The binder in this series, a nanobody, covered a patch of a bacterial BolA family transcriptional regulator made up of several strands, the helices near either end of the chain and adjoining loop residues. Charged and hydrophobic side chains lay close together on this surface. All structures and binding outcomes described here were predicted by computation, and none was measured in an experiment.

The target sequence was: MDPTEVEQLIKAGMPDAEVRVMSPDNTHFETLVVTEAFAGKRAIARHQLVYQCLGTLMGNEIHAMSIRAHTPEEWQALQAAD

The starting nanobody was: QVQLQESGGGLVQAGGSLRLSCTTSGFTPSHYDLSWFRQAPGEEREFVGAIVVFFGGTDYADSVKGRFTISRDNAKNTFYLQMNSLKTEDTAVYYCARARGIRRDSIPDVWGQGTQVTVSS

Residues are numbered sequentially along each chain, without an antibody numbering scheme, and the three binding loops are called CDR1, CDR2 and CDR3. Each variant was made from, and compared with, the best design so far, termed the reference.

The first variant, p.Arg104Phe in CDR3, underperformed the starting design in silico. The arginine had lain against target Thr4, Glu7 and Arg20, forming a salt bridge with Glu7 and a hydrogen bond to the backbone of Val21. With phenylalanine, the binder could not be placed reliably. A phenyl ring can make neither polar interaction, which probably cost more than was gained by removing a positive charge near target Arg20.

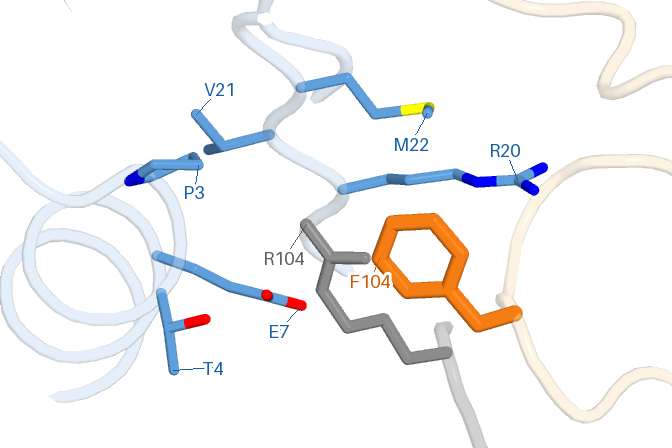
The change p.Arg104Phe is shown with the old side chain in gray, the new one in orange and target residues, including Glu7, Arg20 and Val21, in blue. In every panel, a dashed line is a polar contact in that particular model; the text goes by what most predictions agree on, which may be fewer bonds.

In CDR2, p.Phe55Ser performed about as well as the reference in silico and was not retained. Phenylalanine had rested on target Glu30, Thr31 and Leu32, whereas serine touched Met22 and Glu30. Binder Phe54 also moved from target Trp75 and Leu78 to Arg20, Met22 and Glu30, a rearrangement that may have made up for the missing ring.

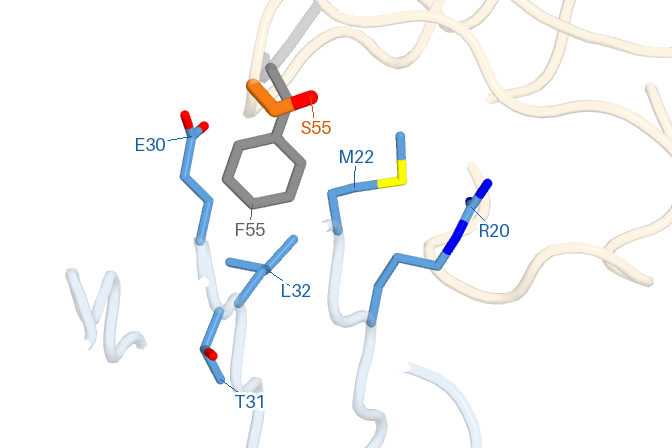
The change p.Phe55Ser is shown beside target Met22, Glu30, Thr31 and Leu32.

With p.Val52Tyr, also in CDR2, the design underperformed in silico. Valine had fitted against the target strand residues Arg20 and Met22. The variant gave no dependable model of the complex, so crowding by the much larger tyrosine was only a plausible explanation.

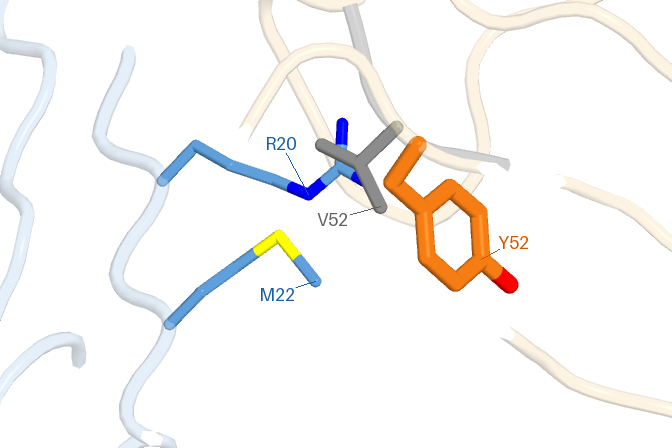
Target Arg20 and Met22 are drawn with p.Val52Tyr.

The double change p.Phe54Ala/p.Ile102Leu came out roughly level with the reference in silico, and neither part was kept. In CDR2, alanine gave up the ring's contacts with target Trp75 and Leu78, but touched Leu32 and made a backbone hydrogen bond to Arg68. In CDR3, leucine preserved contact with target Glu18, Val34 and Trp75 while losing Leu32, and a backbone hydrogen bond to target Arg20 passed to binder Gly101. The two changes could each have been neutral or could have offset one another.

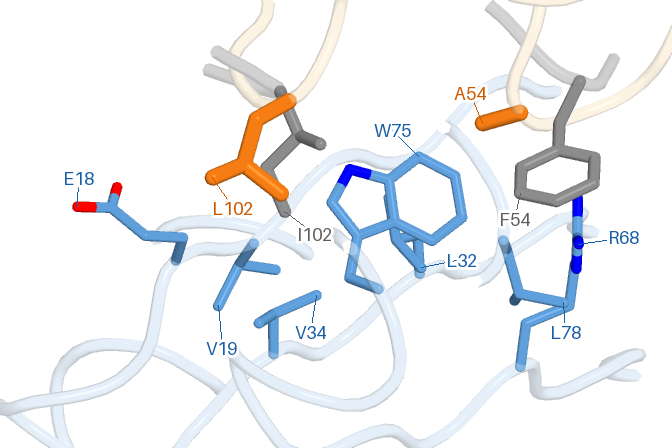
The changes p.Phe54Ala/p.Ile102Leu appear among target Glu18, Leu32, Val34, Arg68, Trp75 and Leu78.

The CDR2 variant p.Val53Leu outperformed the starting design in silico and became the reference. Valine had contacted target Trp75, while leucine lay against Arg20. Nearby, binder Phe54 gained target Leu32 and released Leu78, binder His31 took up Leu78, and binder Phe55 reached Arg20. The benefit therefore may have come from resettling the neighboring side chains as much as from the leucine itself.

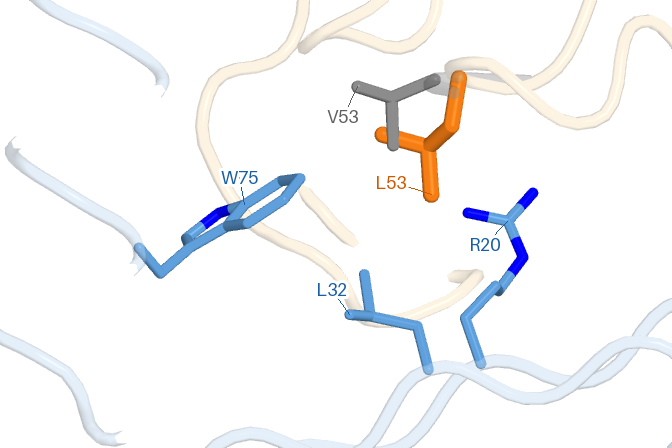
The change p.Val53Leu is shown with target Arg20, Leu32 and Trp75.

Against this reference, p.Val52Glu underperformed by a wide margin in silico. The valine's contacts had again been target Arg20 and Met22, and no trustworthy binding geometry emerged with glutamate. Although an acid might seem a good partner for Arg20, binder Asp33 had paired with that arginine from the start. Burying a further charge beside the methionine was probably costly.

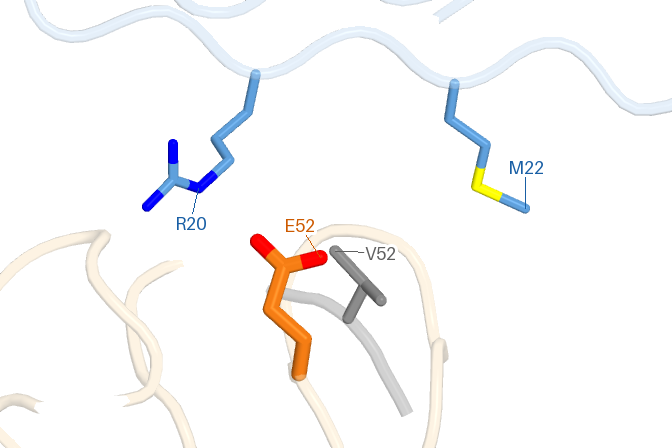
The change p.Val52Glu is seen next to target Arg20 and Met22.

Exchanging one isomer for another, p.Leu53Ile underperformed in silico. Leucine had leaned on target Arg20, but the isoleucine variant's position on the target was uncertain. Isoleucine, like the original valine, branches at the beta carbon, next to the backbone. Since both fared worse than leucine, shape appeared to matter here as well as hydrophobicity.

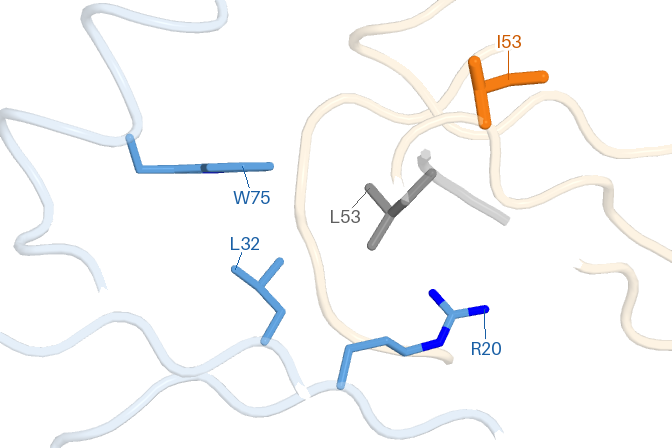
Target Arg20, Leu32 and Trp75 are drawn around p.Leu53Ile.

The variant p.Phe55Arg underperformed the reference in silico. The ring had spanned target Arg20, Met22, Glu30, Thr31 and Leu32, and its replacement left no credible complex to inspect. Serine had been tolerated in the starting design, so loss of the ring alone was an unlikely cause. A long, positive side chain near target Arg20 may have been the difficulty.

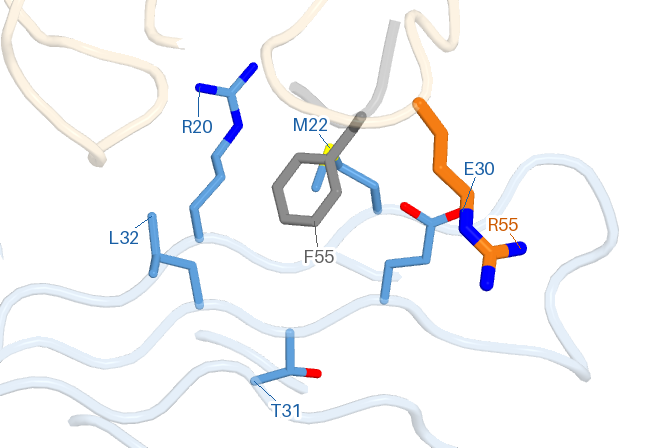
The change p.Phe55Arg is shown with target Arg20, Met22, Glu30 and Leu32.

Combining changes in CDR2 and CDR3, p.Val52Tyr/p.Arg103Gly underperformed severely in silico. Binder Val52 had touched target Arg20 and Met22, and binder Arg103 had sat near the like charge of target Lys11. Any relief of that repulsion failed to rescue the tyrosine design, which again had no reliable placement. Glycine may also have loosened CDR3, but its effect was not tested alone.

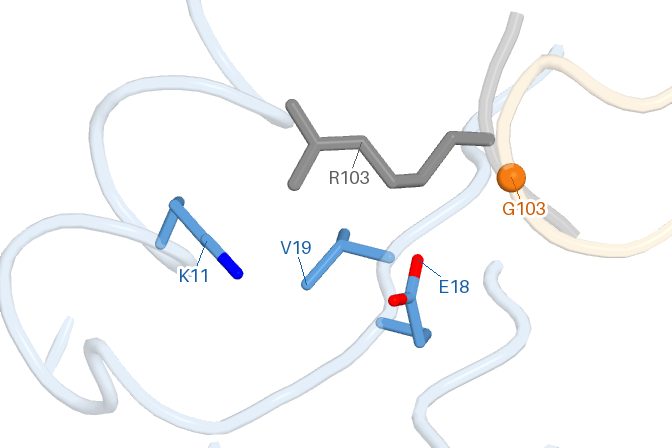
The p.Arg103Gly part of the variant is drawn with target Lys11, Glu18 and Val19.

In CDR1, p.His31Lys gave a design that underperformed in silico. Lysine kept the histidine's hydrogen bonds to target Leu78 and Gln79, and added one to the backbone of Ala81 and a salt bridge with Asp82. However, its packing shifted from Leu78 to Gln79, binder Thr28 lost a backbone hydrogen bond to target Asp82, and binder Tyr32 and Leu53 parted from target Gln79 and Arg20, respectively. A salt bridge to a presumably mobile chain end may have been poor compensation for these losses.

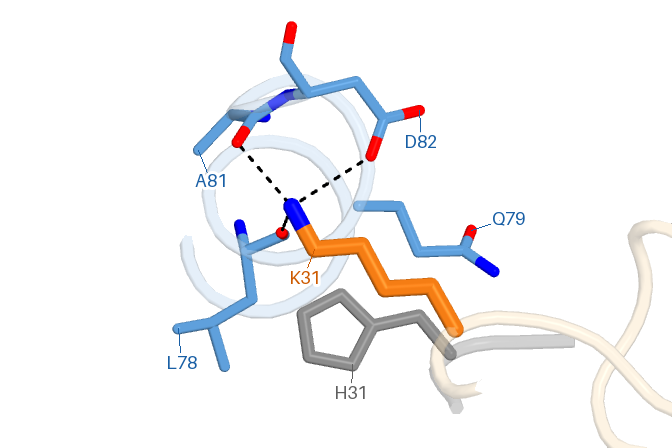
The change p.His31Lys appears beside target Leu78, Gln79, Ala81 and Asp82.

With p.Phe54Gln in CDR2, the nanobody underperformed the reference in silico. Phenylalanine had nestled against target Leu32, Arg68 and Trp75, whereas the glutamine variant had no well-defined binding mode. A flexible, polar amide probably suited this partly hydrophobic site poorly. Ring loss need not have been the whole cause, since alanine had been tolerated alongside p.Ile102Leu.

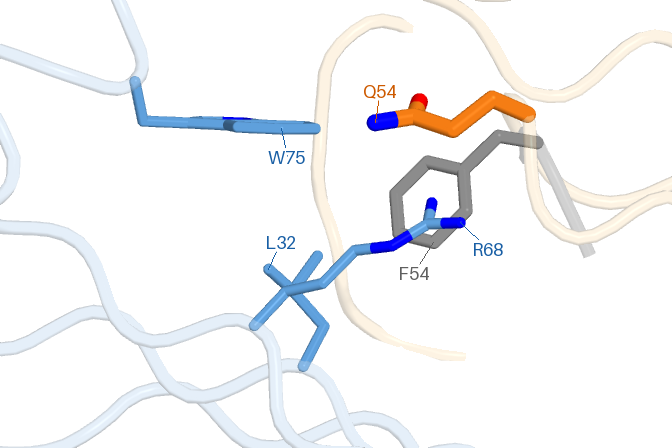
Target Leu32, Arg68 and Trp75 are shown around p.Phe54Gln.

At the same position, p.Phe54Trp outperformed the reference by a large margin in silico and was carried forward with Leu53. Tryptophan retained target Leu32 and Arg68, exchanged Trp75 for Met22 and formed a hydrogen bond to Glu30. Its indole offers both a broad nonpolar face and an NH donor, a likely match for hydrophobic residues bordered by an acid. Elsewhere, binder Thr28 traded some hydrogen bonding with target Asp82 for bonds to the backbone of Leu78 and Gln79, binder His31 gained target Trp75, and binder Val52 lost target Arg20.

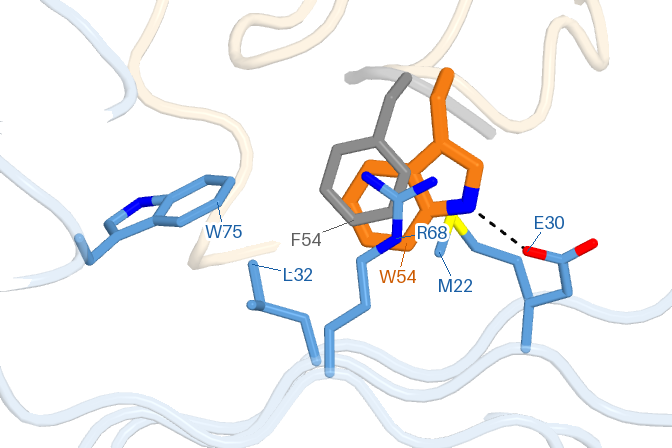
The change p.Phe54Trp is shown among target Met22, Glu30, Leu32, Arg68 and Trp75.

The CDR1 variant p.Phe27Asn greatly underperformed the new reference in silico. Phenylalanine had only grazed target Gln79 and asparagine made no consistent contact, so direct interactions explained little. However, binder Thr28 lost its hydrogen bonds to the backbone of target Leu78 and Gln79, and binder His31 lost its bond to Leu78, while CDR2 picked up contacts with target Arg20 and Glu30. The ring may have supported the shape of CDR1 from within.

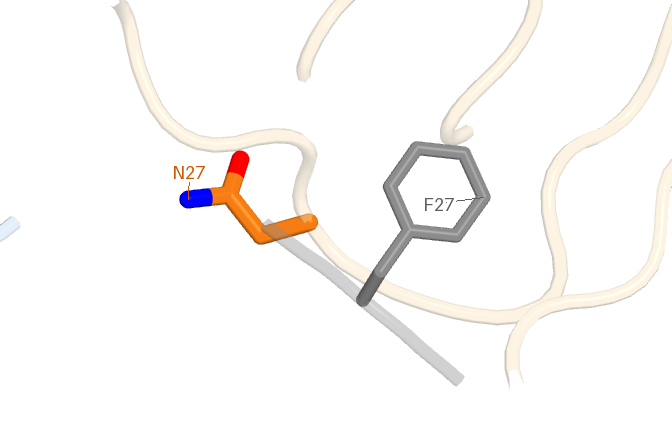
The change p.Phe27Asn is shown with the old binder laid onto the new pose, and no target residue is near enough to be drawn.

One residue along, p.Thr28Leu underperformed in silico. Threonine had rested on target Gln79 and hydrogen-bonded to the backbone of Leu78, Gln79 and Asp82, whereas leucine merely brushed Leu78 and Ala81. Binder Tyr32 and Arg100 gained hydrogen bonds to target Gln79, but these apparently did not replace a small hydroxyl-bearing residue close to the target backbone.

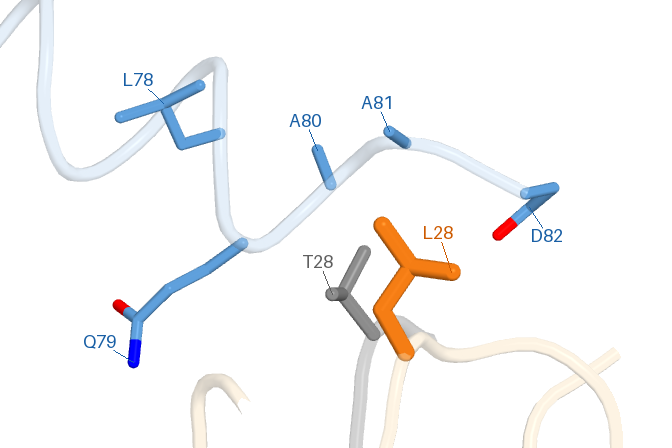
Target residues Leu78 through Asp82 are drawn with p.Thr28Leu.

The pair p.Thr28Ser/p.Ile102Leu outperformed in silico, and both changes entered the reference. Serine made backbone-to-backbone hydrogen bonds with target Gln79 and Ala80 and also bonded to Asp82, although the threonine's bond to Leu78 was lost. Isoleucine had by now touched only target Glu18 and Val34; leucine added Leu32 and Trp75, and binder Trp54 also reached Trp75. Either a better fit to the target's tail or fuller hydrophobic packing could have been responsible, and no variant separated the two.

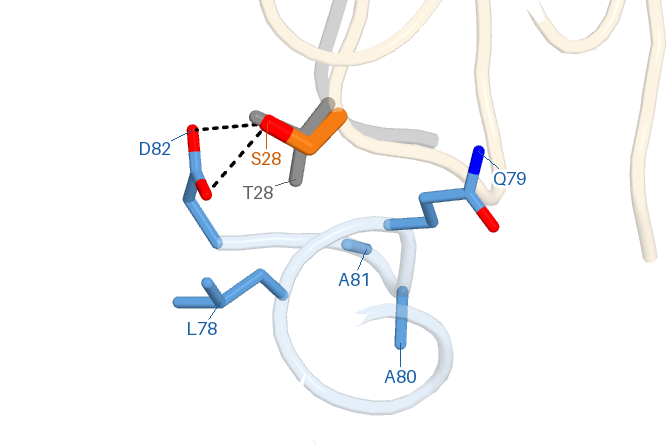
The p.Thr28Ser part of the variant is shown beside target residues Leu78 through Asp82.

At those same positions, p.Ser28Thr/p.Leu102Phe underperformed heavily in silico. Threonine bonded to target Asp82 but lacked the serine's backbone pairing with Gln79 and Ala80. Phenylalanine kept target Glu18, Leu32 and Val34 and exchanged Trp75 for Val19, while binder Arg103 lost its salt bridge with target Glu18 and binder Arg104 its packing against target Glu7. The bulky ring may have displaced CDR3, although the decline could not be assigned to either change alone.

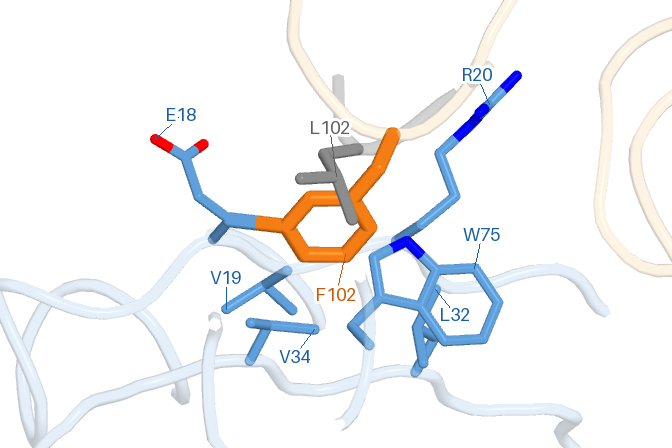
The p.Leu102Phe part of the variant appears among target Glu18, Val19, Leu32, Val34 and Trp75.

With p.Phe27Ile, the design underperformed the reference by a wide margin in silico. Phenylalanine had made only glancing contact with target Gln79, Ala80 and Ala81, as isoleucine did with Asp82. Yet binder Ser28 lost its packing and backbone pairing with target Gln79, and binder Val52 shifted from target Met22 to Arg20. Because polar and aliphatic replacements both fared so poorly, the loop probably depended on the size and shape of the aromatic ring.

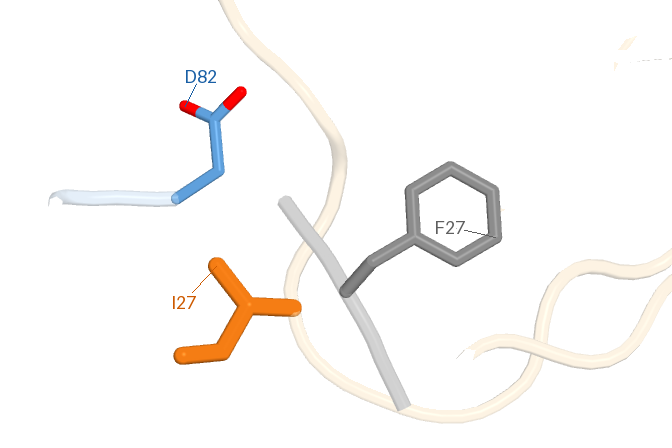
The change p.Phe27Ile is shown near target Asp82, with the old binder laid onto the new pose.

Repeated in this later background, p.Val52Glu again underperformed greatly in silico. Valine had been in contact with target Met22, and glutamate once more yielded no dependable complex. The agreement between backgrounds suggested that the position itself was inhospitable to an acid.

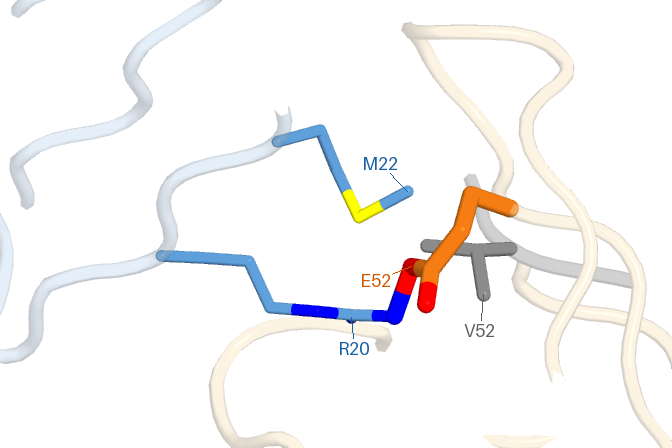
Target Arg20 and Met22 are drawn beside p.Val52Glu.

The variant p.Ser28Asn roughly matched the reference in silico, and serine was retained. Asparagine preserved the packing and backbone pairing with target Gln79 but lost the hydrogen bonds to Ala80 and Asp82. Those two bonds thus seemed dispensable, provided that a small polar residue maintained the link to Gln79.

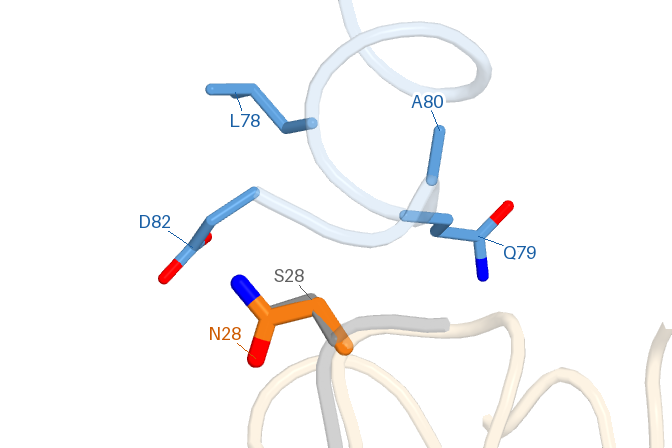
The change p.Ser28Asn is shown with target Leu78, Gln79, Ala80 and Asp82.

The best design overall carried p.Thr28Ser/p.Val53Leu/p.Phe54Trp/p.Ile102Leu. It far outperformed the starting nanobody in silico, and its interface was predicted with confidence.

Its sequence was: QVQLQESGGGLVQAGGSLRLSCTTSGFSPSHYDLSWFRQAPGEEREFVGAIVLWFGGTDYADSVKGRFTISRDNAKNTFYLQMNSLKTEDTAVYYCARARGLRRDSIPDVWGQGTQVTVSS

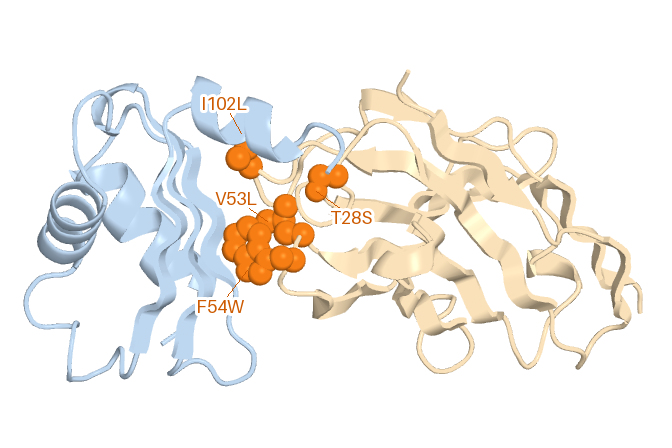
The whole final complex is shown with the target in pale blue, the binder in pale orange and the side chains that differ from the start as orange spheres.

Against this target, the predictions favored a hydrophobic center with well-placed polar contacts around it. The clearest gain came from tryptophan at binder position 54, which finally covered target Met22, Leu32, Arg68 and Trp75 while hydrogen-bonding to Glu30. Beside it, a compact valine at 52 and leucine at 53 met target Met22, and position 55 accepted phenylalanine or, in the starting design, serine. Leucine at 102 fitted against target Leu32, Val34 and Trp75, although it improved the design only in company with Ser28.

At the edges, the favored design paired binder Asp33, Arg103 and Arg104 with target Arg20, Glu18 and Glu7, respectively; of the three, only Arg104 was changed alone. CDR1 did best with phenylalanine at 27, a small polar residue at 28 and histidine at 31, which together appeared to hold the loop against target Leu78 and Gln79. The predictions disfavored tyrosine or glutamate at binder position 52, beta branching at 53, glutamine at 54, arginine at 55, leucine at 28, lysine at 31, phenylalanine at 104 and possibly at 102, and removal of the ring at 27.